The target is an ABM domain-containing protein.

Target sequence: MESARLDVLSGREEDFLAAFTEARPLIAVQPGFRSLELRRCLDEGRGSRFLLQVEWETLADHTEGFRRSAEYERWRTLLHPYYSPFPEVEHYGEPVLTA

Starting antibody Fv, with VH and VL each numbered sequentially: VH: QVQLVQSGAEVKKPGSSVKVSCKASGGSIRKVLISWVRQAPGQGLEWMGGIILILGITNYAQKFQGRVTITADESTSTAYMELSSLRSEDTAVYYCARTGPLPSPWDLPYWGRGTLVTVSS VL: DIQMTQSPSTLSASVGDRVTITCRASEGIFKYVAWYQQKPGKAPKLLIYKASNLQSGVPSRFSGSRSGTEFTLTISSLQPDDFATYYCQQDEGFPFTFGGGTKVEIK

Folding the sequences together gives this model.
Amino acid sequence: MESARLDVLSGREEDFLAAFTEARPLIAVQPGFRSLELRRCLDEGRGSRFLLQVEWETLADHTEGFRRSAEYERWRTLLHPYYSPFPEVEHYGEPVLTA
Amino acid sequence: QVQLVQSGAEVKKPGSSVKVSCKASGGSIRKVLISWVRQAPGQGLEWMGGIILILGITNYAQKFQGRVTITADESTSTAYMELSSLRSEDTAVYYCARTGPLPSPWDLPYWGRGTLVTVSS
Amino acid sequence: DIQMTQSPSTLSASVGDRVTITCRASEGIFKYVAWYQQKPGKAPKLLIYKASNLQSGVPSRFSGSRSGTEFTLTISSLQPDDFATYYCQQDEGFPFTFGGGTKVEIK
């Protein structure tokens, strides 16, 4: 599972969400893509922060497959301009515990 | 061919401001990333910030945040970098550079010749 | 911010030598590293983009590679024209950051 905390330029959140909607097909067509969730931070004063979570069949589907694709070029052009700063991306395995 | 023509050298006093221009030919600046990069004498390259005109987005390196303003005028195909509250350590050559048309990679194949800004009392 | 640590800072080599310059990213970036050549009094010139792609008009003796967060510029057989300073730069995300540079001096 790919996880990233996205800090979006203040005042550009709706433009970012529109760009993200346009970008969704670029990642959704990738080999190994399972699902994507984008959540907005509810904490006061942090309305420009989002949590992105993407499920991949393998880590390599993200880091070698998507990141090297032509679709990633367009994804970056649409979305990366809105980040301030560029996010740190982390990867997690399957759940070790569930309730 | 893409060419970036920068304004001429300037000598400034500490505490003043400088505005360097970068006029592009050989294509629209609307769909490119224009970056400003400086180099102090004998030192390395330092990215200051950039602008993507079609998105109305500017980004600045933290070191320059609050002192640098990057703008562009599509009608004249000209980008500007203004640096305020100048100090002697701001003495440097200031380059403008740009990408190919987006969504191309953000590497910088096109560079201006640079503008020397000297800050002295 | 992503720091790019470049080494060595200075390198002396002879014409014909294989030259390797290294740049390490402080954080996980995957391929958006560019390499620039700069000669005294001139603007930088793009050599390599996306870690390993040769820019049009650049001699094939230049190549780039990635292993994890480590990026390498290689000159397979150094020529007199290759006397210059070389910089890496990450351009995956803002703010862009340059390595400290490597001055290649021909023995």
């Amino acid at each position: 599972m790919e996880s990233a905390r996205l800090d979006v330029l203040s005042g550009r959140e709706e433009d970012f969400l529109a760009a993200f909607t346009e970008a969704r097909p670029l990642i959704a067509v990738q080999p190994g893509f399972r699902s994507l969730e984008l959540r907005r931070c509810l904490d006061e004063g942090r309305g420009s922060r989002f949590l992105l979570q993407v499920e991949w069949e393998t880590l390599a589907d993200h880091t070698e497959g998507f990141r090297r694709s032509a679709e990633y070029e367009r994804w970056r052009t649409l979305l990366h301009p809105y980040y301030s700063p560029f996010p740190e991306v982390e990867h997690y395995g399957e759940p070790v515990l569930t309730a | 061919q893409v060419q970036l023509v920068q304004s001429g050298a300037e000598v400034k006093k500490p505490g003043s401001s400088v505005k360097v221009s970068c006029k592009a030919s050989g294509g629209s600046i609307r769909k490119v990333l224009i970056s400003w990069v400086r180099q102090a004498p004998g030192q390395g390259l330092e990215w200051m910030g950039g602008i993507i005109l079609i998105l109305g987005i500017t980004n600045y390196a933290q070191k320059f945040q609050g002192r640098v303003t990057i703008t562009a005028d599509e009608s004249t195909s000209t980008a500007y970098m203004e640096l305020s509250s100048l100090r002697s350590e701001d003495t440097a050559v200031y380059y403008c550079a740009r990408t190919g048309p987006l969504p191309s990679p953000w590497d910088l194949p096109y560079w201006g010749r640079g503008t020397l800004v000297t800050v002295s009392s | 911010d992503i720091q790019m640590t470049q080494s060595p800072s200075t390198l002396s080599a002879s014409v014909g030598d294989r030259v390797t310059i290294t740049c390490r990213a402080s954080e996980g970036i995957f391929k958006y590293v560019a390499w620039y050549q700069q000669k005294p009094g001139k603007a930088p010139k793009l050599l390599i983009y996306k870690a390993s792609n040769l820019q049009s008009g650049v001699p094939s003796r230049f190549s780039g590679s990635r292993s994890g967060t480590e990026f390498t510029l290689t000159i397979s057989s150094l020529q007199p024209d290759d006397f210059a300073t070389y910089y890496c730069q990450q351009d995956e995300g803002f703010p862009f950051t340059f390595g400290g540079g490597t001055k290649v001096e021909i023995k």

All structures and effects here are computed, not measured, and reflect how a structure prediction model rates the interface.

## Round 1

Problem: What does adding a hydroxyl through VL F30Y, in CDR-L1, do to the starting design?

Solution: The modelled interaction gets stronger, and this variant becomes the reference, the design on which further replacements are made and judged. The ring still rests against target T63 and R67, and its backbone now hydrogen-bonds to target R68. VL K31 and VL R66 also gain contacts with R68, so the benefit may come from how the loop settles.

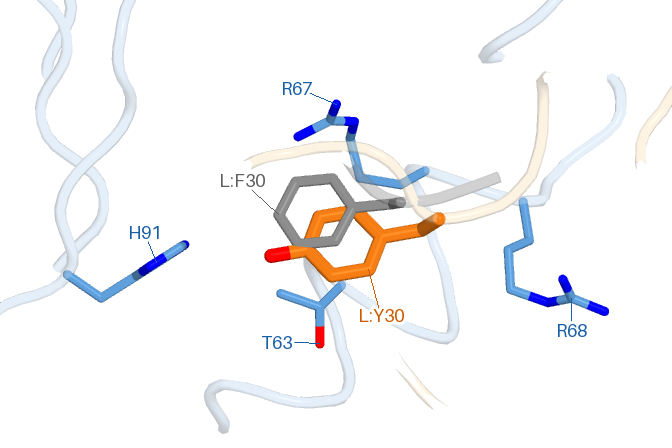
VL F30Y beside target T63, R67 and R68, with the old side chain gray, the new one orange and target residues blue. The close-ups each come from a single predicted structure, whose polar contacts are dashed; the text counts only contacts that most of the models share.

## Round 2

Problem: How does the reference respond to VL K31Y + Y32D + E92Y, in CDR-L1 and CDR-L3?

Solution: Predicted affinity rises, and all three replacements are kept. VL Y31 removes a positive charge beside target R68 and hydrogen-bonds to target E64. VL D32 trades aromatic packing for a hydrogen bond to target Y72 and a salt bridge with R76, despite lying near the acidic E73. VL Y92 gives up the glutamate's salt bridge with target R67 but leans on F86. This round alone cannot apportion the credit.

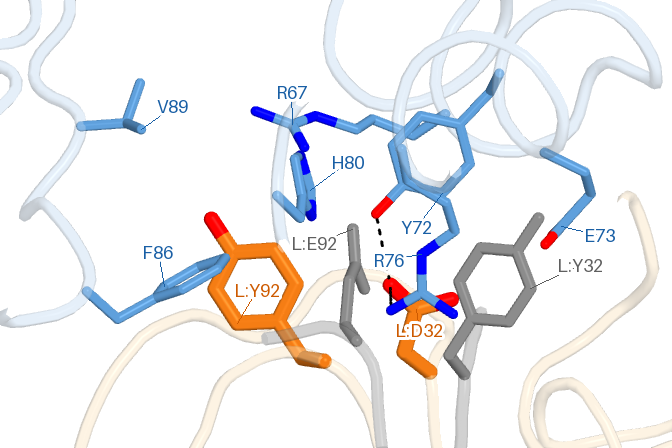
VL E92Y + Y32D with target R67, Y72, E73, R76 and F86.

## Round 3

Problem: What follows from VH I57L + VL Y30F + VL Y92W, spread over CDR-H2, CDR-L1 and CDR-L3?

Solution: The variant is predicted to bind more weakly, so the reference stands. VH L57 loses touch with target L9, while VL F30 and VL W92 both cover more of the target, including V89. Broader contact evidently does not guarantee a better prediction, and the contacts do not reveal which replacement is responsible.

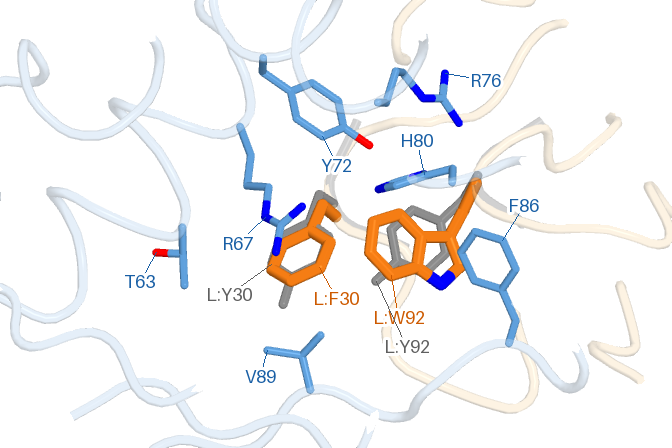
VL Y92W + Y30F among target T63, R67, Y72, F86 and V89.

## Round 4

Problem: Where does VH W106F + VL Y31W + VL F94V, in CDR-H3, CDR-L1 and CDR-L3, leave the design?

Solution: Predicted affinity is about the same, and the reference stays. The smaller VH F106 keeps target R76 and reaches T77 but leaves H80 and P81. VL W31 lies against target E64 and R68 without the tyrosine's hydrogen bond, and VL R66 loses its salt bridge with E64. VL V94, like the phenylalanine before it, only grazes the target. Gains and losses could be cancelling.

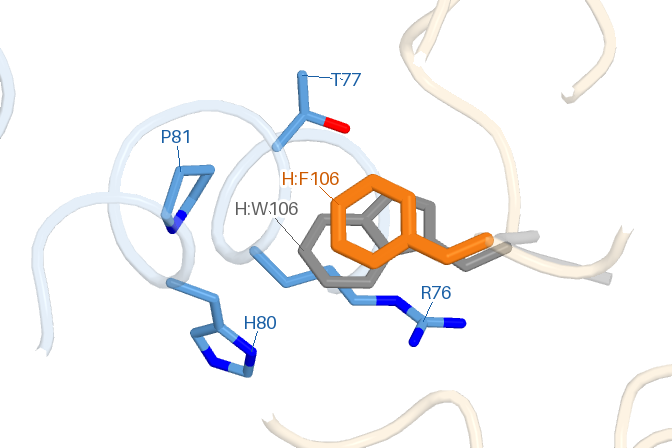
VH W106F near target R76, T77, H80 and P81.

## Round 5

Problem: What happens with VH P105R + VL Y31E + VL G93L, in the same three loops?

Solution: The modelled interaction gets much weaker, and the set is dropped. No reliable bound arrangement emerges, so only the old contacts offer clues. VL Y31 hydrogen-bonds to target E64, which could repel a glutamate. Replacing VH P105, which sits against target E73, or the flexible VL G93 could also reshape a loop.

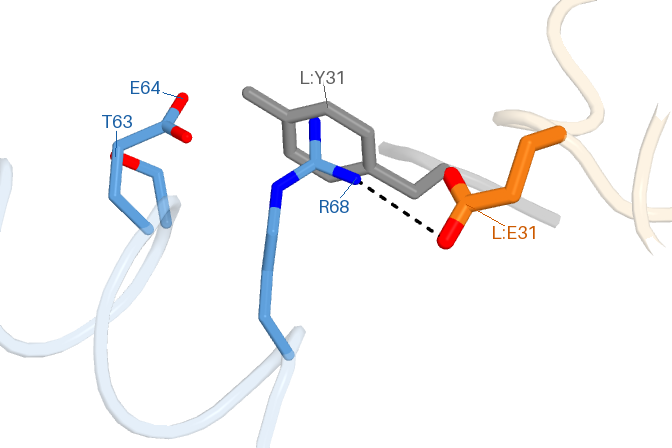
VL Y31E with target T63, E64 and R68.

## Round 6

Problem: VH N59R puts a long, positive side chain in CDR-H2. What is the effect?

Solution: The prediction hardly moves, and the replacement is not adopted here. The asparagine only brushes target P81, whereas arginine hydrogen-bonds to target S84 and to the backbone of P81 and Y83. The contacts do not explain the lack of gain, though exposed hydrogen bonds often do little more than replace bonds to water.

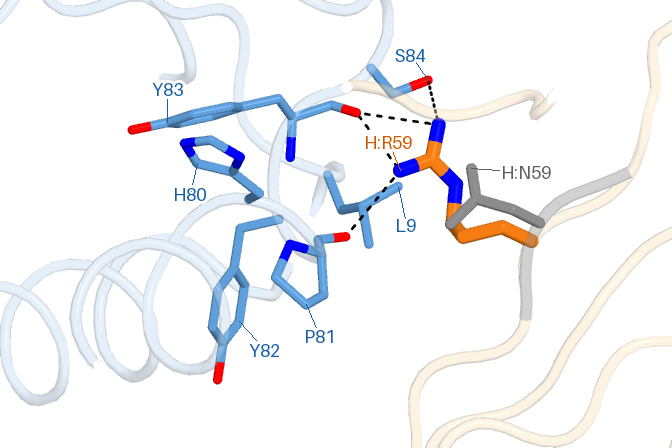
VH N59R alongside target P81, Y83 and S84.

## Round 7

Problem: How does VL D32I + K50N + Y92Q, one replacement in each VL CDR, fare?

Solution: Predicted affinity falls sharply, leaving the reference in place. VL I32 makes no lasting contact, forfeiting the bonds to target Y72 and R76, and VL N50 loses the lysine's salt bridge with target E73. VL Q92 keeps the tyrosine's contacts. The lost charge pairs on this target helix are the likeliest cause, although neither is tested alone here.

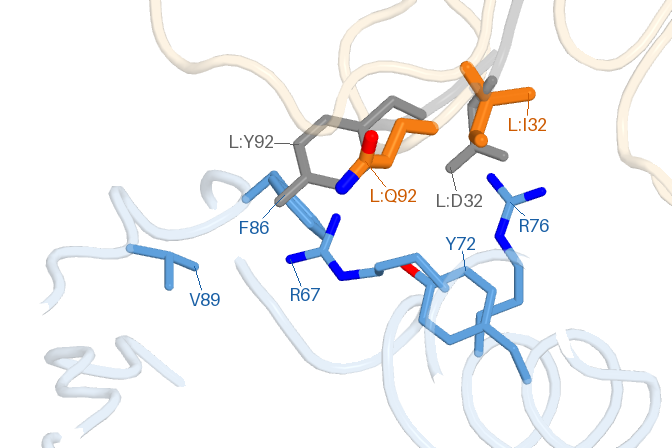
VL Y92Q + D32I with target Y72, R76 and F86.

## Round 8

Problem: What does VL D32M, in CDR-L1, do by itself?

Solution: This design is predicted to bind much more weakly and is set aside. Methionine lies against target Y72 and R76 but reproduces neither the hydrogen bond nor the salt bridge. Next door, VL Y31 loses its hold on target E64. Filling the space appears to be a poor substitute for the carboxylate.

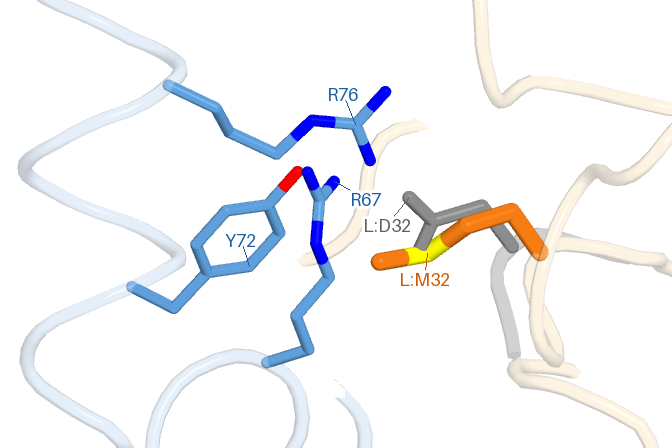
VL D32M next to target R67, Y72 and R76.

## Round 9

Problem: VL Y92F removes a hydroxyl from CDR-L3. How does the prediction respond?

Solution: The modelled interaction gets weaker, so tyrosine stays. The ring still meets target F86, but the hydrogen bond from this residue's backbone to target R76 disappears. Because that bond does not use the hydroxyl, the effect may be indirect, through a shift in the loop's position.

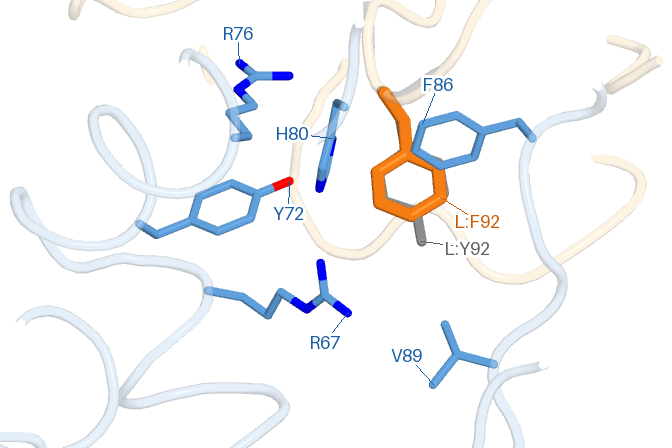
VL Y92F amid target Y72, R76, H80 and F86.

## Round 10

Problem: What does VH W106F, in CDR-H3, do without its partners from round 4?

Solution: Predicted affinity rises, giving a new reference. Tryptophan spans target R76, H80 and P81, while phenylalanine keeps only R76, and VL F94 now settles against H80 and P81. The smaller ring plausibly makes room for its VL neighbour. That could also account for round 4, where VL F94 is shortened to valine at the same time.

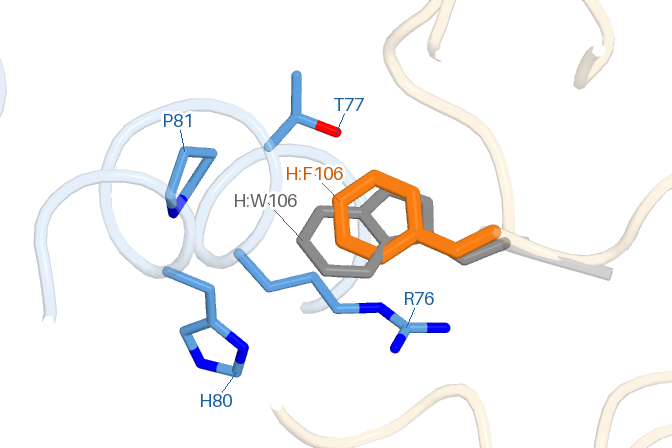
VH W106F beside target R76, T77, H80 and P81.

## Round 11

Problem: What comes of VH L55M + VH N59R + VL E27D, in CDR-H2 and CDR-L1?

Solution: The variant is predicted to bind more tightly, and all three are carried forward. VH M55 keeps its contacts with target R12 and P81 and extends to Y82. VH R59 rests on target L9 and hydrogen-bonds to the backbone of P81 and Y83. VL D27 remains near the like-charged target E88, and VL D91 gains a salt bridge with target R76. VH N59R is neutral alone in round 6, but on a different reference, so the credit stays with the set.

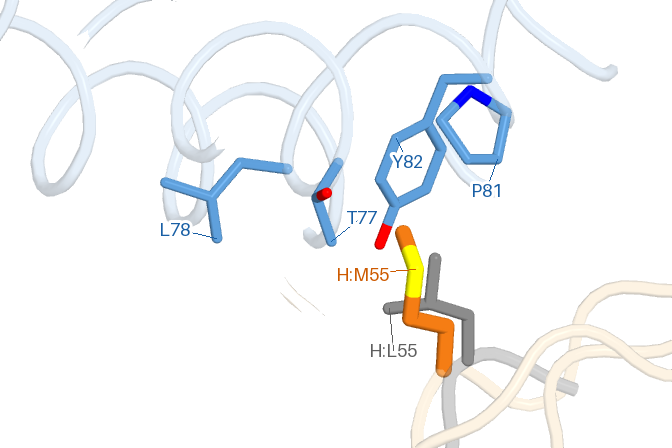
VH L55M near target T77, L78, P81 and Y82.

## Round 12

Problem: VL D32Y restores a starting residue in CDR-L1. How does it do in this setting?

Solution: The modelled interaction becomes far weaker, and aspartate is retained. Tyrosine covers target Y72, E73 and R76 and even hydrogen-bonds to E73, but the salt bridge with R76 is gone. VL K50 also loses its bond to the backbone of target R67. As with methionine, packing seems unable to make up for the charge.

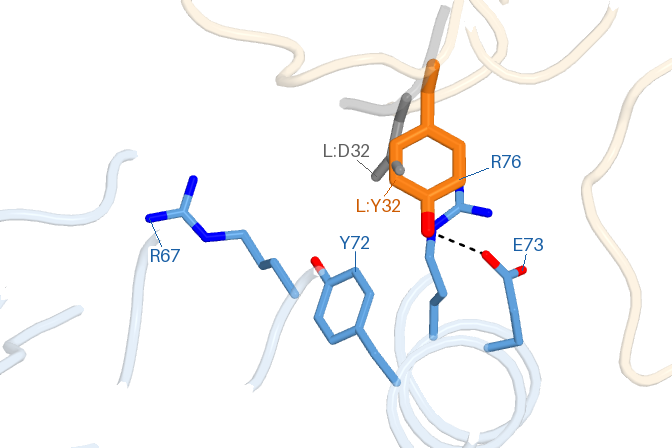
VL D32Y with target R67, Y72, E73 and R76.

## Round 13

Problem: What if the charge at that position is reversed, with VL D32R?

Solution: Predicted affinity falls steeply, and the reference is unchanged. The complex cannot be placed with confidence, so the new contacts are unknown. Although arginine might seem suited to target E73, it removes a partner of target R76 and would probably repel that residue.

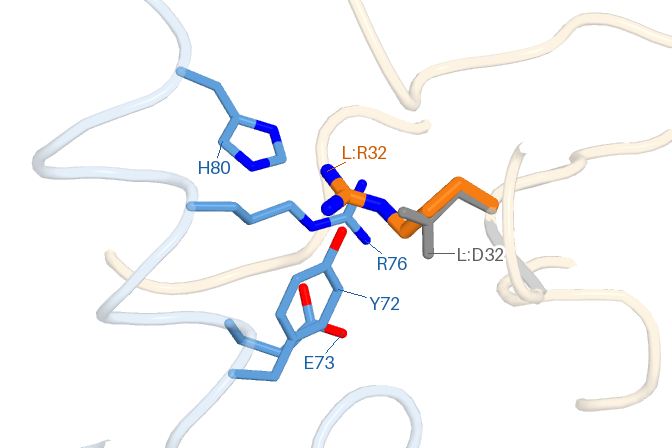
VL D32R, laid onto the earlier design's pose, with target Y72, E73, R76 and H80.

## Round 14

Problem: What results from VL Y31K, which returns the starting lysine to CDR-L1?

Solution: Much weaker binding is predicted, so tyrosine remains. Its hydrogen bond to target E64 and its packing against E64 and R68 vanish, leaving a positive charge near R68. VL D32 also stops packing against target Y72 and R76, which suggests that VL Y31 helps seat its neighbour.

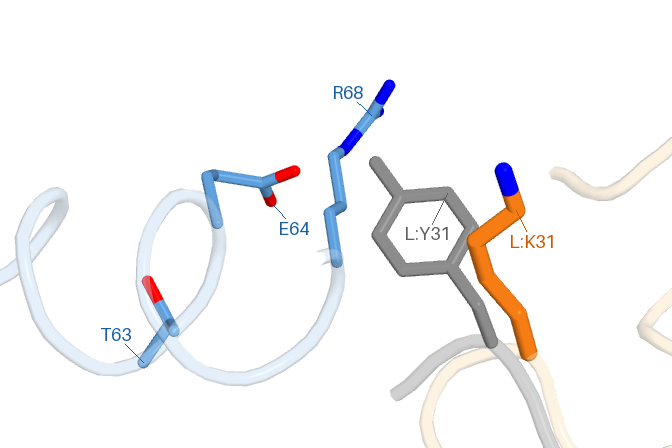
VL Y31K beside target T63, E64 and R68.

## Round 15

Problem: How does VH I57L, in CDR-H2, behave on its own?

Solution: Predicted affinity holds roughly steady, and the reference keeps isoleucine. Leucine still sits on target P81 and Y82 and exchanges L9 for R12, while VH M55 picks up target L78. Either branching pattern seems acceptable, hinting that the VL replacements cause the decline in round 3, though the reference has since changed.

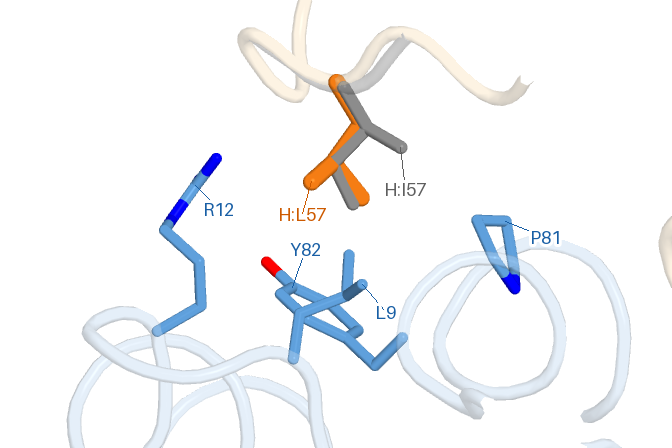
VH I57L among target L9, R12, P81 and Y82.

## Round 16

Problem: VL F94L swaps a CDR-L3 ring for an aliphatic side chain. What is the outcome?

Solution: The modelled interaction is essentially unchanged, and phenylalanine stays. Leucine only skims target H80, P81 and F86, and VL D32 packs less closely on target R76. The contacts do not explain this tolerance, which cautions against attributing round 10 wholly to the packing of VL F94.

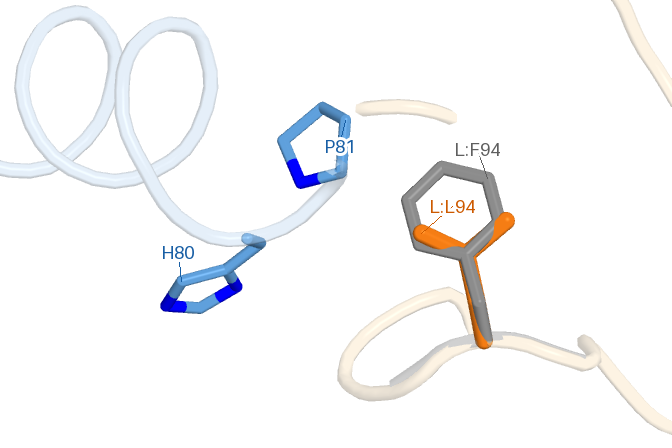
VL F94L next to target H80 and P81.

## The resulting design

The best design is the reference from round 11, predicted to bind far more tightly than the start, with a confidently modelled interface. It carries VH L55M + N59R + W106F and VL E27D + F30Y + K31Y + Y32D + E92Y.

Final sequence: VH: QVQLVQSGAEVKKPGSSVKVSCKASGGSIRKVLISWVRQAPGQGLEWMGGIILIMGITRYAQKFQGRVTITADESTSTAYMELSSLRSEDTAVYYCARTGPLPSPFDLPYWGRGTLVTVSS VL: DIQMTQSPSTLSASVGDRVTITCRASDGIYYDVAWYQQKPGKAPKLLIYKASNLQSGVPSRFSGSRSGTEFTLTISSLQPDDFATYYCQQDYGFPFTFGGGTKVEIK

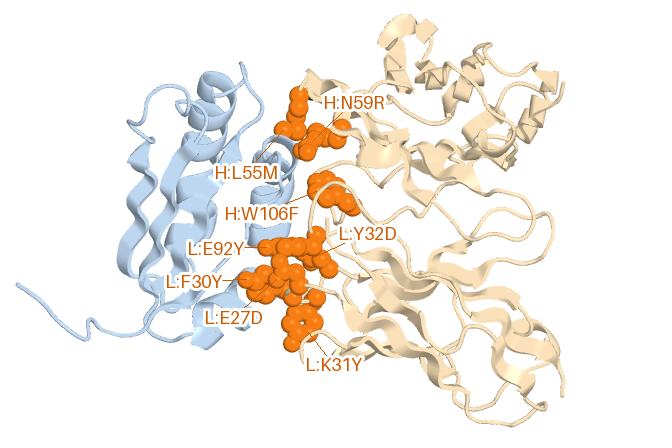
The whole final complex, with the target pale blue, the binder pale orange and side chains that differ from the start as orange spheres.

## What this target wants

The predictions most clearly favor a match to the target's helical surface from E64 to R76. VL position 32 calls for aspartate, pairing with target R76 and Y72. Tyrosine is favored at VL 31 against target E64 and R68, at VL 30 against T63 and R67, and at VL 92 against H80 and F86. VL K50, R66 and D91 add salt bridges with target E73, E64 and R76 respectively, though none is tested alone.

Around target P81 and Y82, the modelled interface uses aliphatic side chains at VH 52, 55 and 57, with VH R59 bonding to the target backbone. Phenylalanine is preferred to tryptophan at VH 106, and leucine is tolerated at VH 57 and VL 94.

The predictions argue against methionine, tyrosine or arginine at VL 32, lysine at VL 31 and phenylalanine at VL 92. Above all, they favor keeping the charge pair with target R76 over trading it for more packing.